# Editing a nanobody against ribosomal protein eL22

A tryptophan in a loop is the most distinctive residue of this site on eL22, a protein of the large eukaryotic ribosomal subunit. The binder is a nanobody. All structures and effects on binding described here are a prediction model's plausible guesses, and none has been measured.

Target: MAPTKQVKGTGRAQSGKSKKKKTTLRYMIDCTHPVEDGIMDVANFEKYLHERIKVEGKTNNFGTAVALERNKNKITLTSEIPFSKRYLKYLTKKYLKKNNLRDWLRVVASTKEAFELRYFQINQDEEEEEGDE

Starting nanobody: QVQLQESGGGLVQAGGSLRLSCTASGRTDSIYAMGWFRQAPGKEREFVATVLWSSGRTDYADSVKGRFTISRDNAKNTVYLQMNSLKPEDTAVYYCAALTVDIAGGITNYTYWGQGTQVTVSS

Folding the sequences together gives this model.
């Protein structure tokens, strides 16, 4: 195996194939309610996600692997690498706490691939969510 | 700053009713929502009801829906919680809360809390 096959940061055995390139992952966060109510700025939230999401252990490292888009008050994350829906929920909850909204809003799974920010309700099963997706 | 003053707590028999009030003073023009939370002994504080100040839209915890009604009087900066068909499990300290928004230089949110009022429902 010649040194010329140093991969990863240096080219080896990557021979080439990434076992992680199975499908493009896509997750959406619907921020419509708090943004229309004037208590949340969706552009500020998008910027927060851009700055806080780690790719390969580093922040601000999206490259071509991860992308954020905003359509109206919905943010969509697209990932060509493994990316956890739970990680996105975690960052969203941190954003709400930083902005003093955690007592008023929940991050609720609306589909397998989406969250919605809704006003806070407590019941016995609140925050129950599927494990790894 | 916003200050919140609760009133209306007390002792009531199961099946009875109470009405809580909460009056806001100070910079009340910044209020976006008001609501009620409660904390029973040994339990975490839980959401009860909220009303958005401008639209009047309300929301409730499932455990109180149909029995409790939140309302507001914007002229008096006051929110009410009408509690009907009370059960022993409704026993808690009830806290009024106000969510405020300051838009100078971006959106900044604060939550202000009242001191709490005890509601005790005997069986």
């Amino acid at each position: 195996m010649a040194p010329t096959k140093q991969v990863k940061g240096t080219g080896r055995a990557q021979s080439g194939k990434s076992k992680k390139k199975k499908t493009t992952l896509r997750y959406m966060i619907d921020c419509t309610h708090p943004v229309e109510d004037g208590i949340m700025d969706v552009a500020n939230f998008e910027k927060y996600l851009h700055e806080r999401i780690k790719v390969e252990g580093k922040t601000n490292n999206f490259g071509t692997a991860v992308a954020l888009e905003r359509n109206k008050n919905k943010i969509t994350l697209t990932s060509e690498i493994p990316f956890s829906k739970r990680y996105l929920k975690y960052l969203t909850k941190k954003y709400l706490k930083k902005n003093n909204l955690r007592d008023w809003l929940r991050v609720v799974a609306s589909t397998k691939e989406a969250f919605e920010l809704r006003y806070f309700q407590i019941n016995q099963d609140e925050e129950e969510e599927e494990g790894d997706e | 700053q916003v200050q919140l003053q609760e009133s209306g707590g007390g002792l009531v028999q199961a099946g009875g009713s109470l009405r809580l009030s909460c009056t806001a003073s100070g910079r009340t023009d910044s209020i976006y929502a008001m609501g009620w939370f409660r904390q029973a002994p040994g339990k975490e504080r839980e959401f009860v009801a909220t009303v958005l100040w401008s639209s009047g839209r309300t929301d409730y915890a499932d455990s109180v829906k149909g029995r409790f009604t939140i309302s507001r009087d914007n002229a008096k900066n006051t929110v009410y919680l009408q509690m009907n068909s009370l059960k022993p499990e409704d026993t808690a300290v009830y806290y009024c809360a106000a969510l405020t928004v300051d838009i100078a230089g971006g959106i900044t949110n604060y939550t202000y809390w009242g001191q709490g009022t005890q509601v005790t429902v005997s069986s």

Numbering runs sequentially along each chain and follows no antibody scheme. Each candidate is made from, and compared with, the best design so far, called the parent sequence. Edits are always in the binder.

## A33L/I103L

The binder's A33, in CDR1, rests against target W104, while its I103, in CDR3, has no steady contact. What happens when both become leucine?

The result is a large predicted gain, and both edits enter the parent sequence. L33 still meets W104, L103 stays off the target, and binder Y32 loses a hydrogen bond to the backbone of target D37. Leucine may fill the space beside the tryptophan better, but neither edit is tested alone.

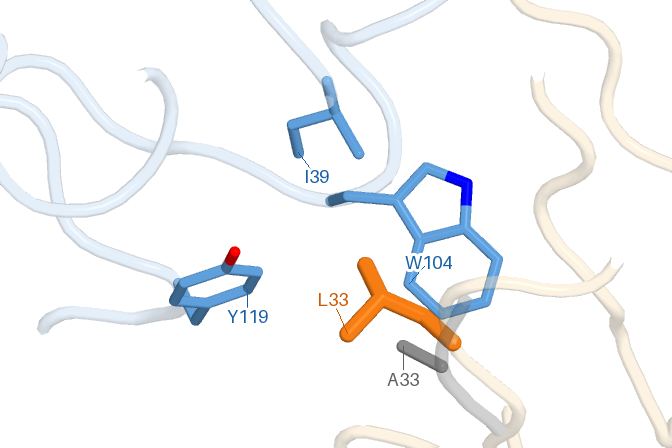
A33L near target I39, W104 and Y119, with the old side chain gray, the new one orange and target residues blue. Throughout, dashed lines are the polar contacts of just the one model drawn; a bond that most other predictions lack is treated as absent in the text.

## D59R

D59 in CDR2 lies against target Y119 and F120. How does the opposite charge fare?

This candidate ranks far lower. R59 forms salt bridges with target E36 and D37, but the pose shifts and binder I107 loses target I39 and M40. In this parent sequence, the rearrangement may cost more than the charge pairing returns.

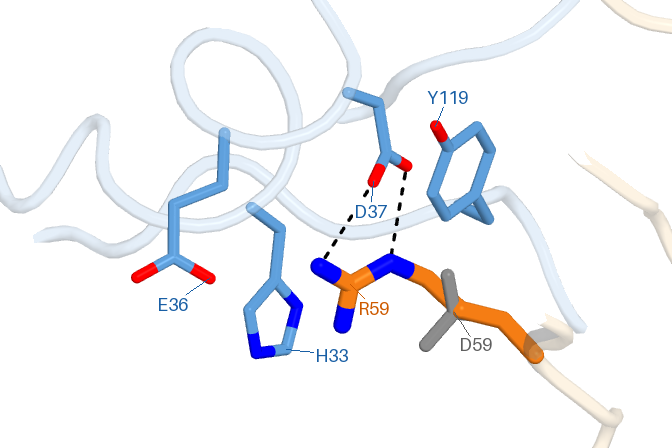
D59R near target H33, E36, D37 and Y119, with the old binder laid onto the new pose.

## I107V

What comes of shortening I107, a CDR3 residue that touches target I39, M40 and D41?

Predicted binding is greatly reduced. Valine only grazes those residues, suggesting that this parent sequence needs isoleucine's extra reach.

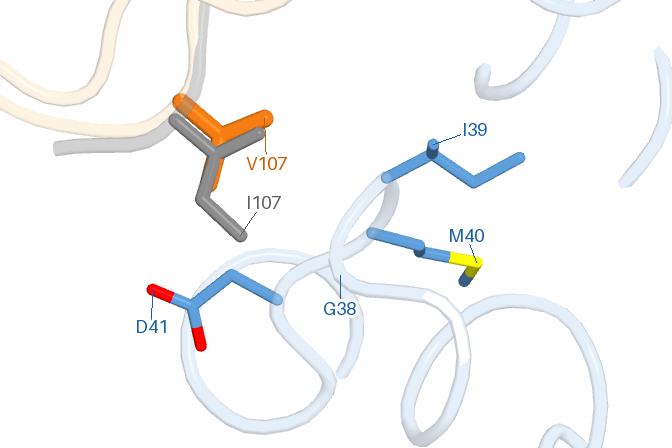
I107V near target G38, I39, M40 and D41.

## L99M/A104R/N109A

In CDR3, L99 contacts target I39 and W104, and A104 has no steady partner. Binder N109 hydrogen-bonds to the backbones of target I39 and N99, bonds to target N100 through its own backbone, and touches L101. What if all three change?

The predicted loss is large. The model cannot place the binder reliably, leaving no contacts to show which edit matters.

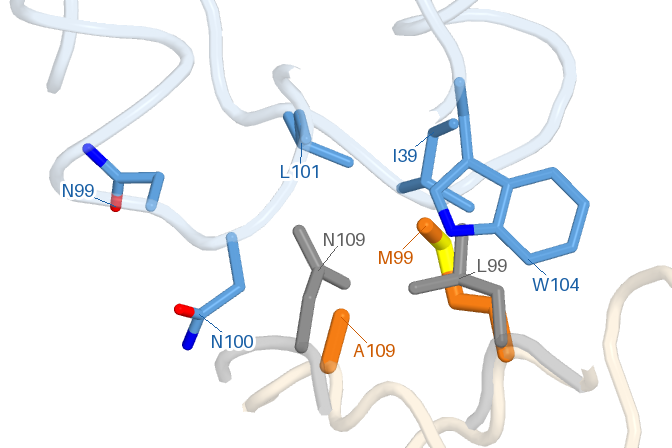
L99M and N109A near target I39, N99, N100, L101 and W104, with the variant laid onto the earlier design's pose.

## D29F/L33A/N109P

Binder D29 has no lasting contact, L33 meets target W104, and N109 bonds to the target's loops. What does this combination do?

It is expected to be a much weaker binder, and its placement is uncertain. Alanine gives up bulk beside W104 and proline lacks a backbone NH for hydrogen bonding, but the effects cannot be separated.

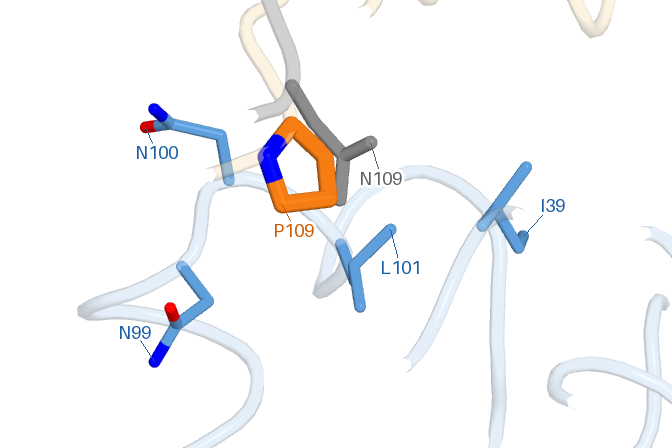
N109P near target I39, N99, N100 and L101.

## G35V

Binder G35 just brushes target W104. What does adding a side chain do?

The edit is predicted to be strongly deleterious, and no reliable complex emerges. Valine may crowd the tryptophan or disturb the nanobody's own fold.

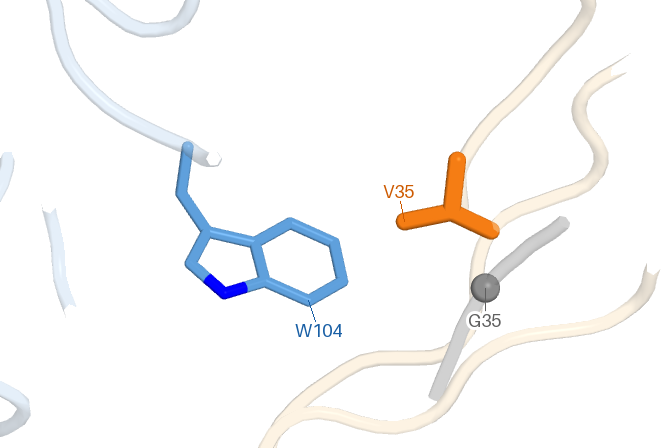
G35V beside target W104.

## L33F/L52R/N109W

Binder L33 touches target W104, L52 touches target D37, and N109 hydrogen-bonds to target I39, N99 and N100. How do larger residues fare at all three?

They rank far lower, with no dependable pose. Crowding is plausible, though no single edit can be blamed.

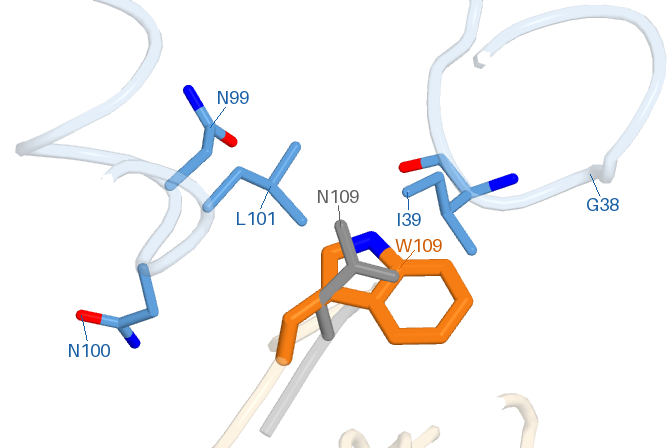
N109W near target G38, I39, N99, N100 and L101.

## L33F/G35Y/A97I

The binder's L33 and A97 rest on target W104, and G35 lies at the edge of contact. What follows from enlarging them together?

Predicted binding falls sharply, and the model settles on no clear arrangement. Together, these side chains probably overfill the space that receives the tryptophan.

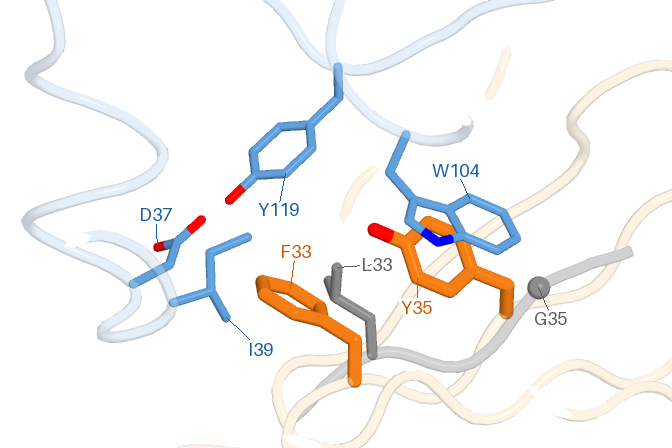
L33F and G35Y near target D37, I39, W104 and Y119.

## L99F

What does an aromatic ring do in place of binder L99, which contacts target I39 and W104?

It brings a large predicted loss and an unresolved pose. Phenylalanine keeps the nonpolar character, so its broad, rigid shape is the likelier problem.

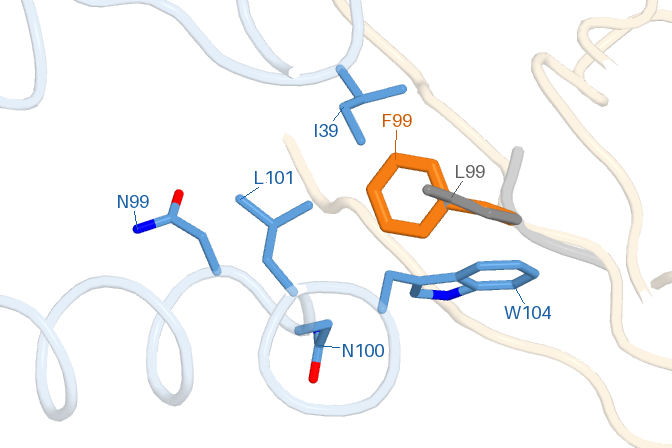
L99F near target I39, N99, N100, L101 and W104.

## Y32N/L99M

Y32 in CDR1 lies against target G38 and I39, and binder L99 against I39 and W104. How do asparagine and methionine compare?

The pair ranks lower. N32 hydrogen-bonds to the backbone of target D37, and M99 adds target L101 to leucine's contacts. These may not make up for the missing tyrosine ring here.

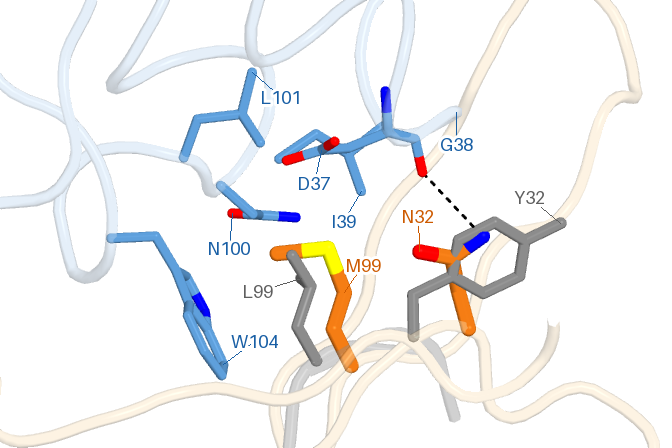
L99M and Y32N near target D37, G38, I39, N100, L101 and W104.

## I107K

Binder I107 touches target I39, M40 and the acidic D41. What happens with lysine?

Predicted binding is reduced. K107 finds no steady contact, even with D41, although binder L33 gains target I39. As with valine, lost nonpolar packing is a likely cause.

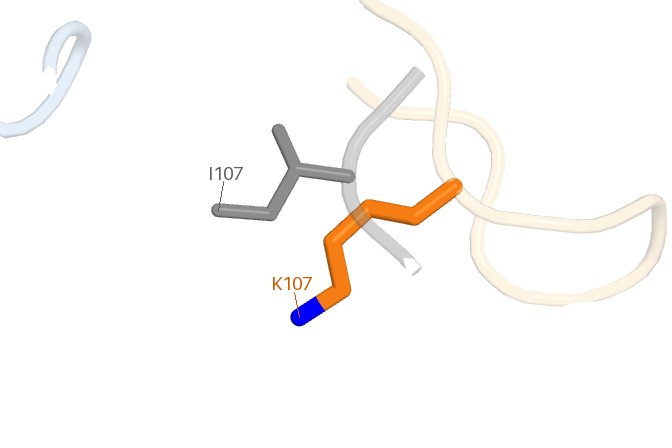
I107K, with the old binder laid onto the new pose and no target residue close enough to draw.

## D59R/L99M

Binder D59 contacts target Y119 and F120, and L99 contacts I39 and W104. What do these edits do as a pair?

The candidate is expected to be a far weaker binder and cannot be positioned with confidence. Methionine evidently does not offset the predicted cost of R59 in this parent sequence.

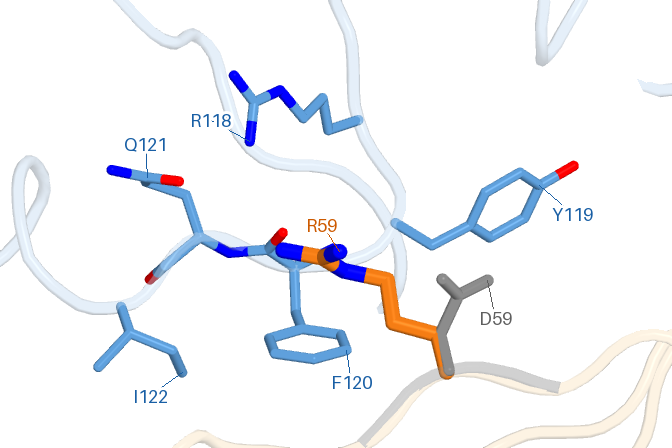
D59R near target R118, Y119, F120, Q121 and I122, with the variant laid onto the earlier design's pose.

## A97S

Binder A97 sits against target W104. How does an added hydroxyl fare?

It is predicted to be highly deleterious, leaving the pose in doubt. A polar group may be costly to bury against the tryptophan ring.

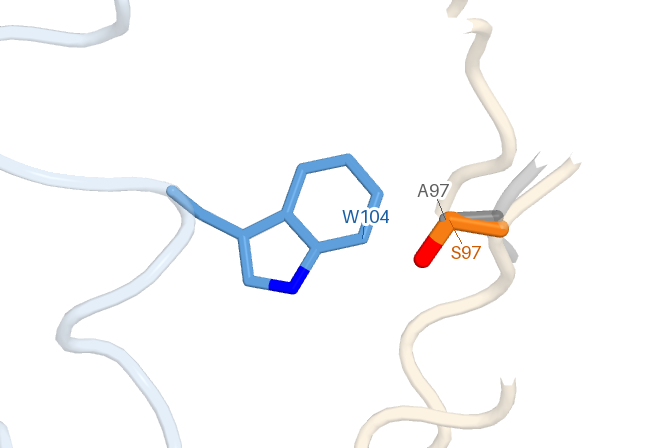
A97S beside target W104.

## L33P/V101N

The binder's L33 meets target W104, and its V101 meets target I39. What do proline and asparagine bring?

They bring a large predicted loss. P33 still touches W104 and binder L52 gains target Y119, but N101 only skims target G38. Lost packing with I39 or a strained CDR1 could be responsible.

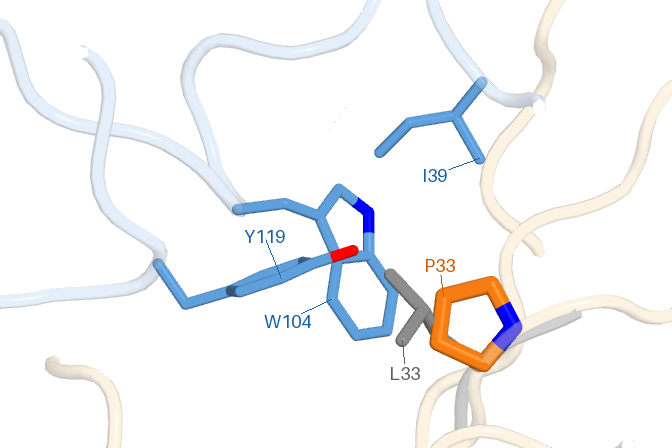
L33P near target I39, W104 and Y119.

## Y32N/L52A/L99M

Binder Y32 touches target G38 and I39, L52 touches D37, and L99 touches I39 and W104. What if the earlier Y32N/L99M pair is joined by a smaller residue at 52?

This candidate ranks higher and becomes the parent sequence. N32 hydrogen-bonds to the backbone of target G38, A52 keeps D37, and M99 contacts I39, L101 and W104. Binder L33 gains target D37 and I39, and binder K43 gains I122. Meanwhile binder I107 loses target I39 and M40, and N109 loses its bond to I39.

Since the pair alone ranks lower, L52A makes the difference in this combination, perhaps by letting the target's helix settle closer.

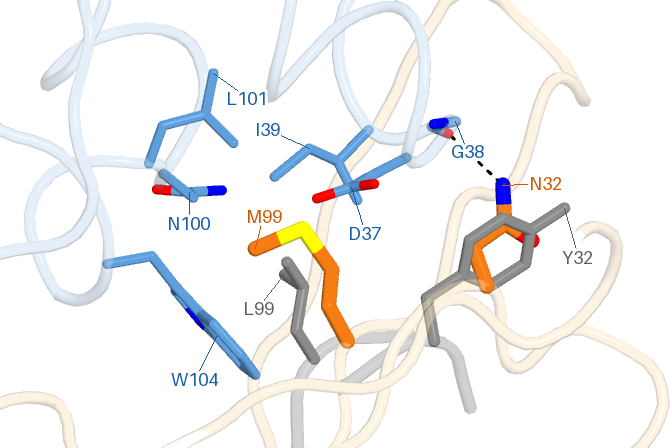
L99M and Y32N near target D37, G38, I39, N100, L101 and W104.

## D59R

In the new parent sequence, binder D59 touches target Y119. How does arginine fare in this setting?

Predicted binding is improved, and the edit is kept. R59 forms salt bridges with target E36 and D37, hydrogen-bonds to H33 and retains Y119. Binder R57 gives up H33 and D37 and rests against E36, while binder F47 gains target Q121.

The same salt bridges earlier accompany a large predicted loss. The smaller residues at 32 and 52 may now let arginine reach the acidic helix without a costly shift.

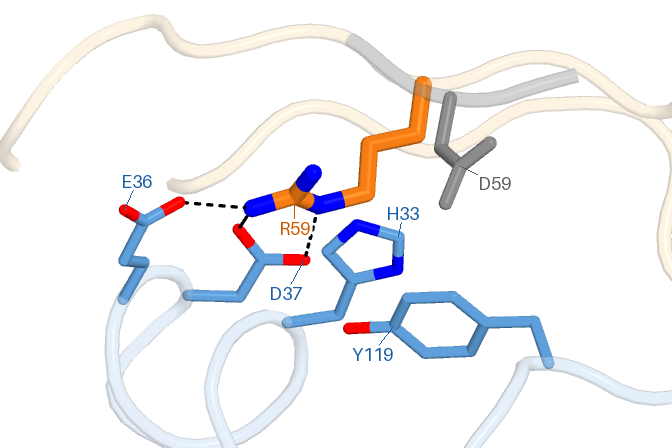
D59R near target H33, E36, D37 and Y119.

## N109A

Binder N109 now hydrogen-bonds to the backbone of target N99 and, through its own backbone, to N100. What does trimming it to alanine do?

Predicted binding is essentially unchanged, so the parent sequence keeps N109. A109 loses the N99 bond but preserves the backbone bond and rests against N100. Binder V101 gains target I39, while L33 loses D37. The asparagine side chain appears dispensable in this setting.

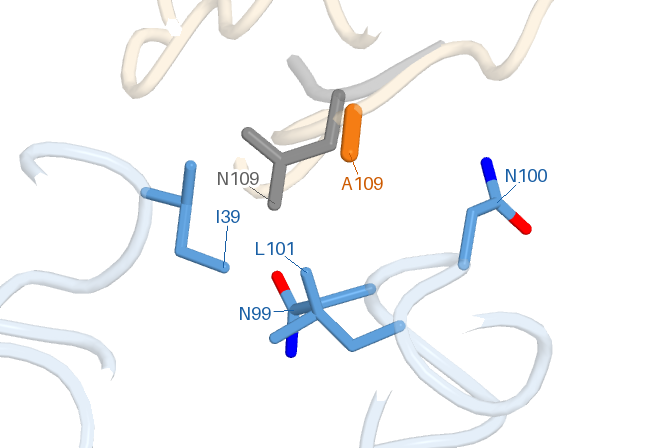
N109A near target I39, N99, N100 and L101.

## The resulting design

The best design carries Y32N/A33L/L52A/D59R/L99M/I103L. It ranks far higher than the start, and its interface is predicted with confidence.

Final nanobody: QVQLQESGGGLVQAGGSLRLSCTASGRTDSINLMGWFRQAPGKEREFVATVAWSSGRTRYADSVKGRFTISRDNAKNTVYLQMNSLKPEDTAVYYCAAMTVDLAGGITNYTYWGQGTQVTVSS

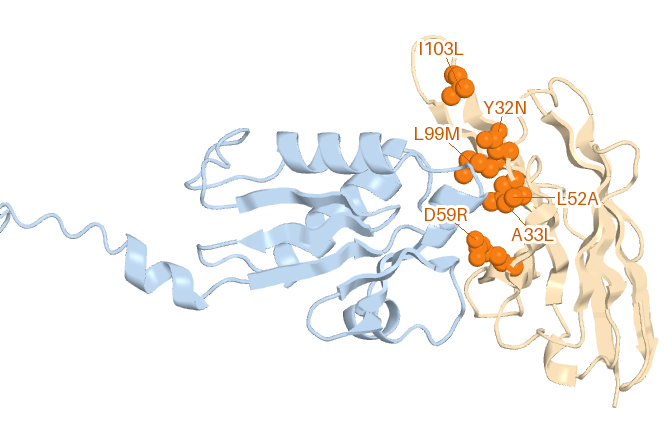
The final complex, with the target pale blue, the binder pale orange and side chains that differ from the start as orange spheres.

## What the predictions favor

Target W104 calls for a close, mostly nonpolar enclosure, supplied by binder L33, F37, T50, A97 and M99, with a hydrogen bond from T111. The predictions favor leucine at 33, glycine at 35, alanine at 97 and a flexible nonpolar chain at 99, the first and last also covering target I39. They disfavor valine at 35, serine at 97, phenylalanine at 99 and several bulky additions at once.

The acidic helix bearing target E36 and D37 suits binder arginines at 57 and 59, but R59 is favored only in the design that also has N32, A52 and M99. Salt bridges alone do not guarantee a predicted gain.

At binder 107, isoleucine is preferred to valine or lysine where tested, while at 109 the backbone bond to target N100 seems to matter more than the side chain. Framework residues, including E46 and the aromatic F47, complete the interface along target Y119 to I122, though no edit probes them.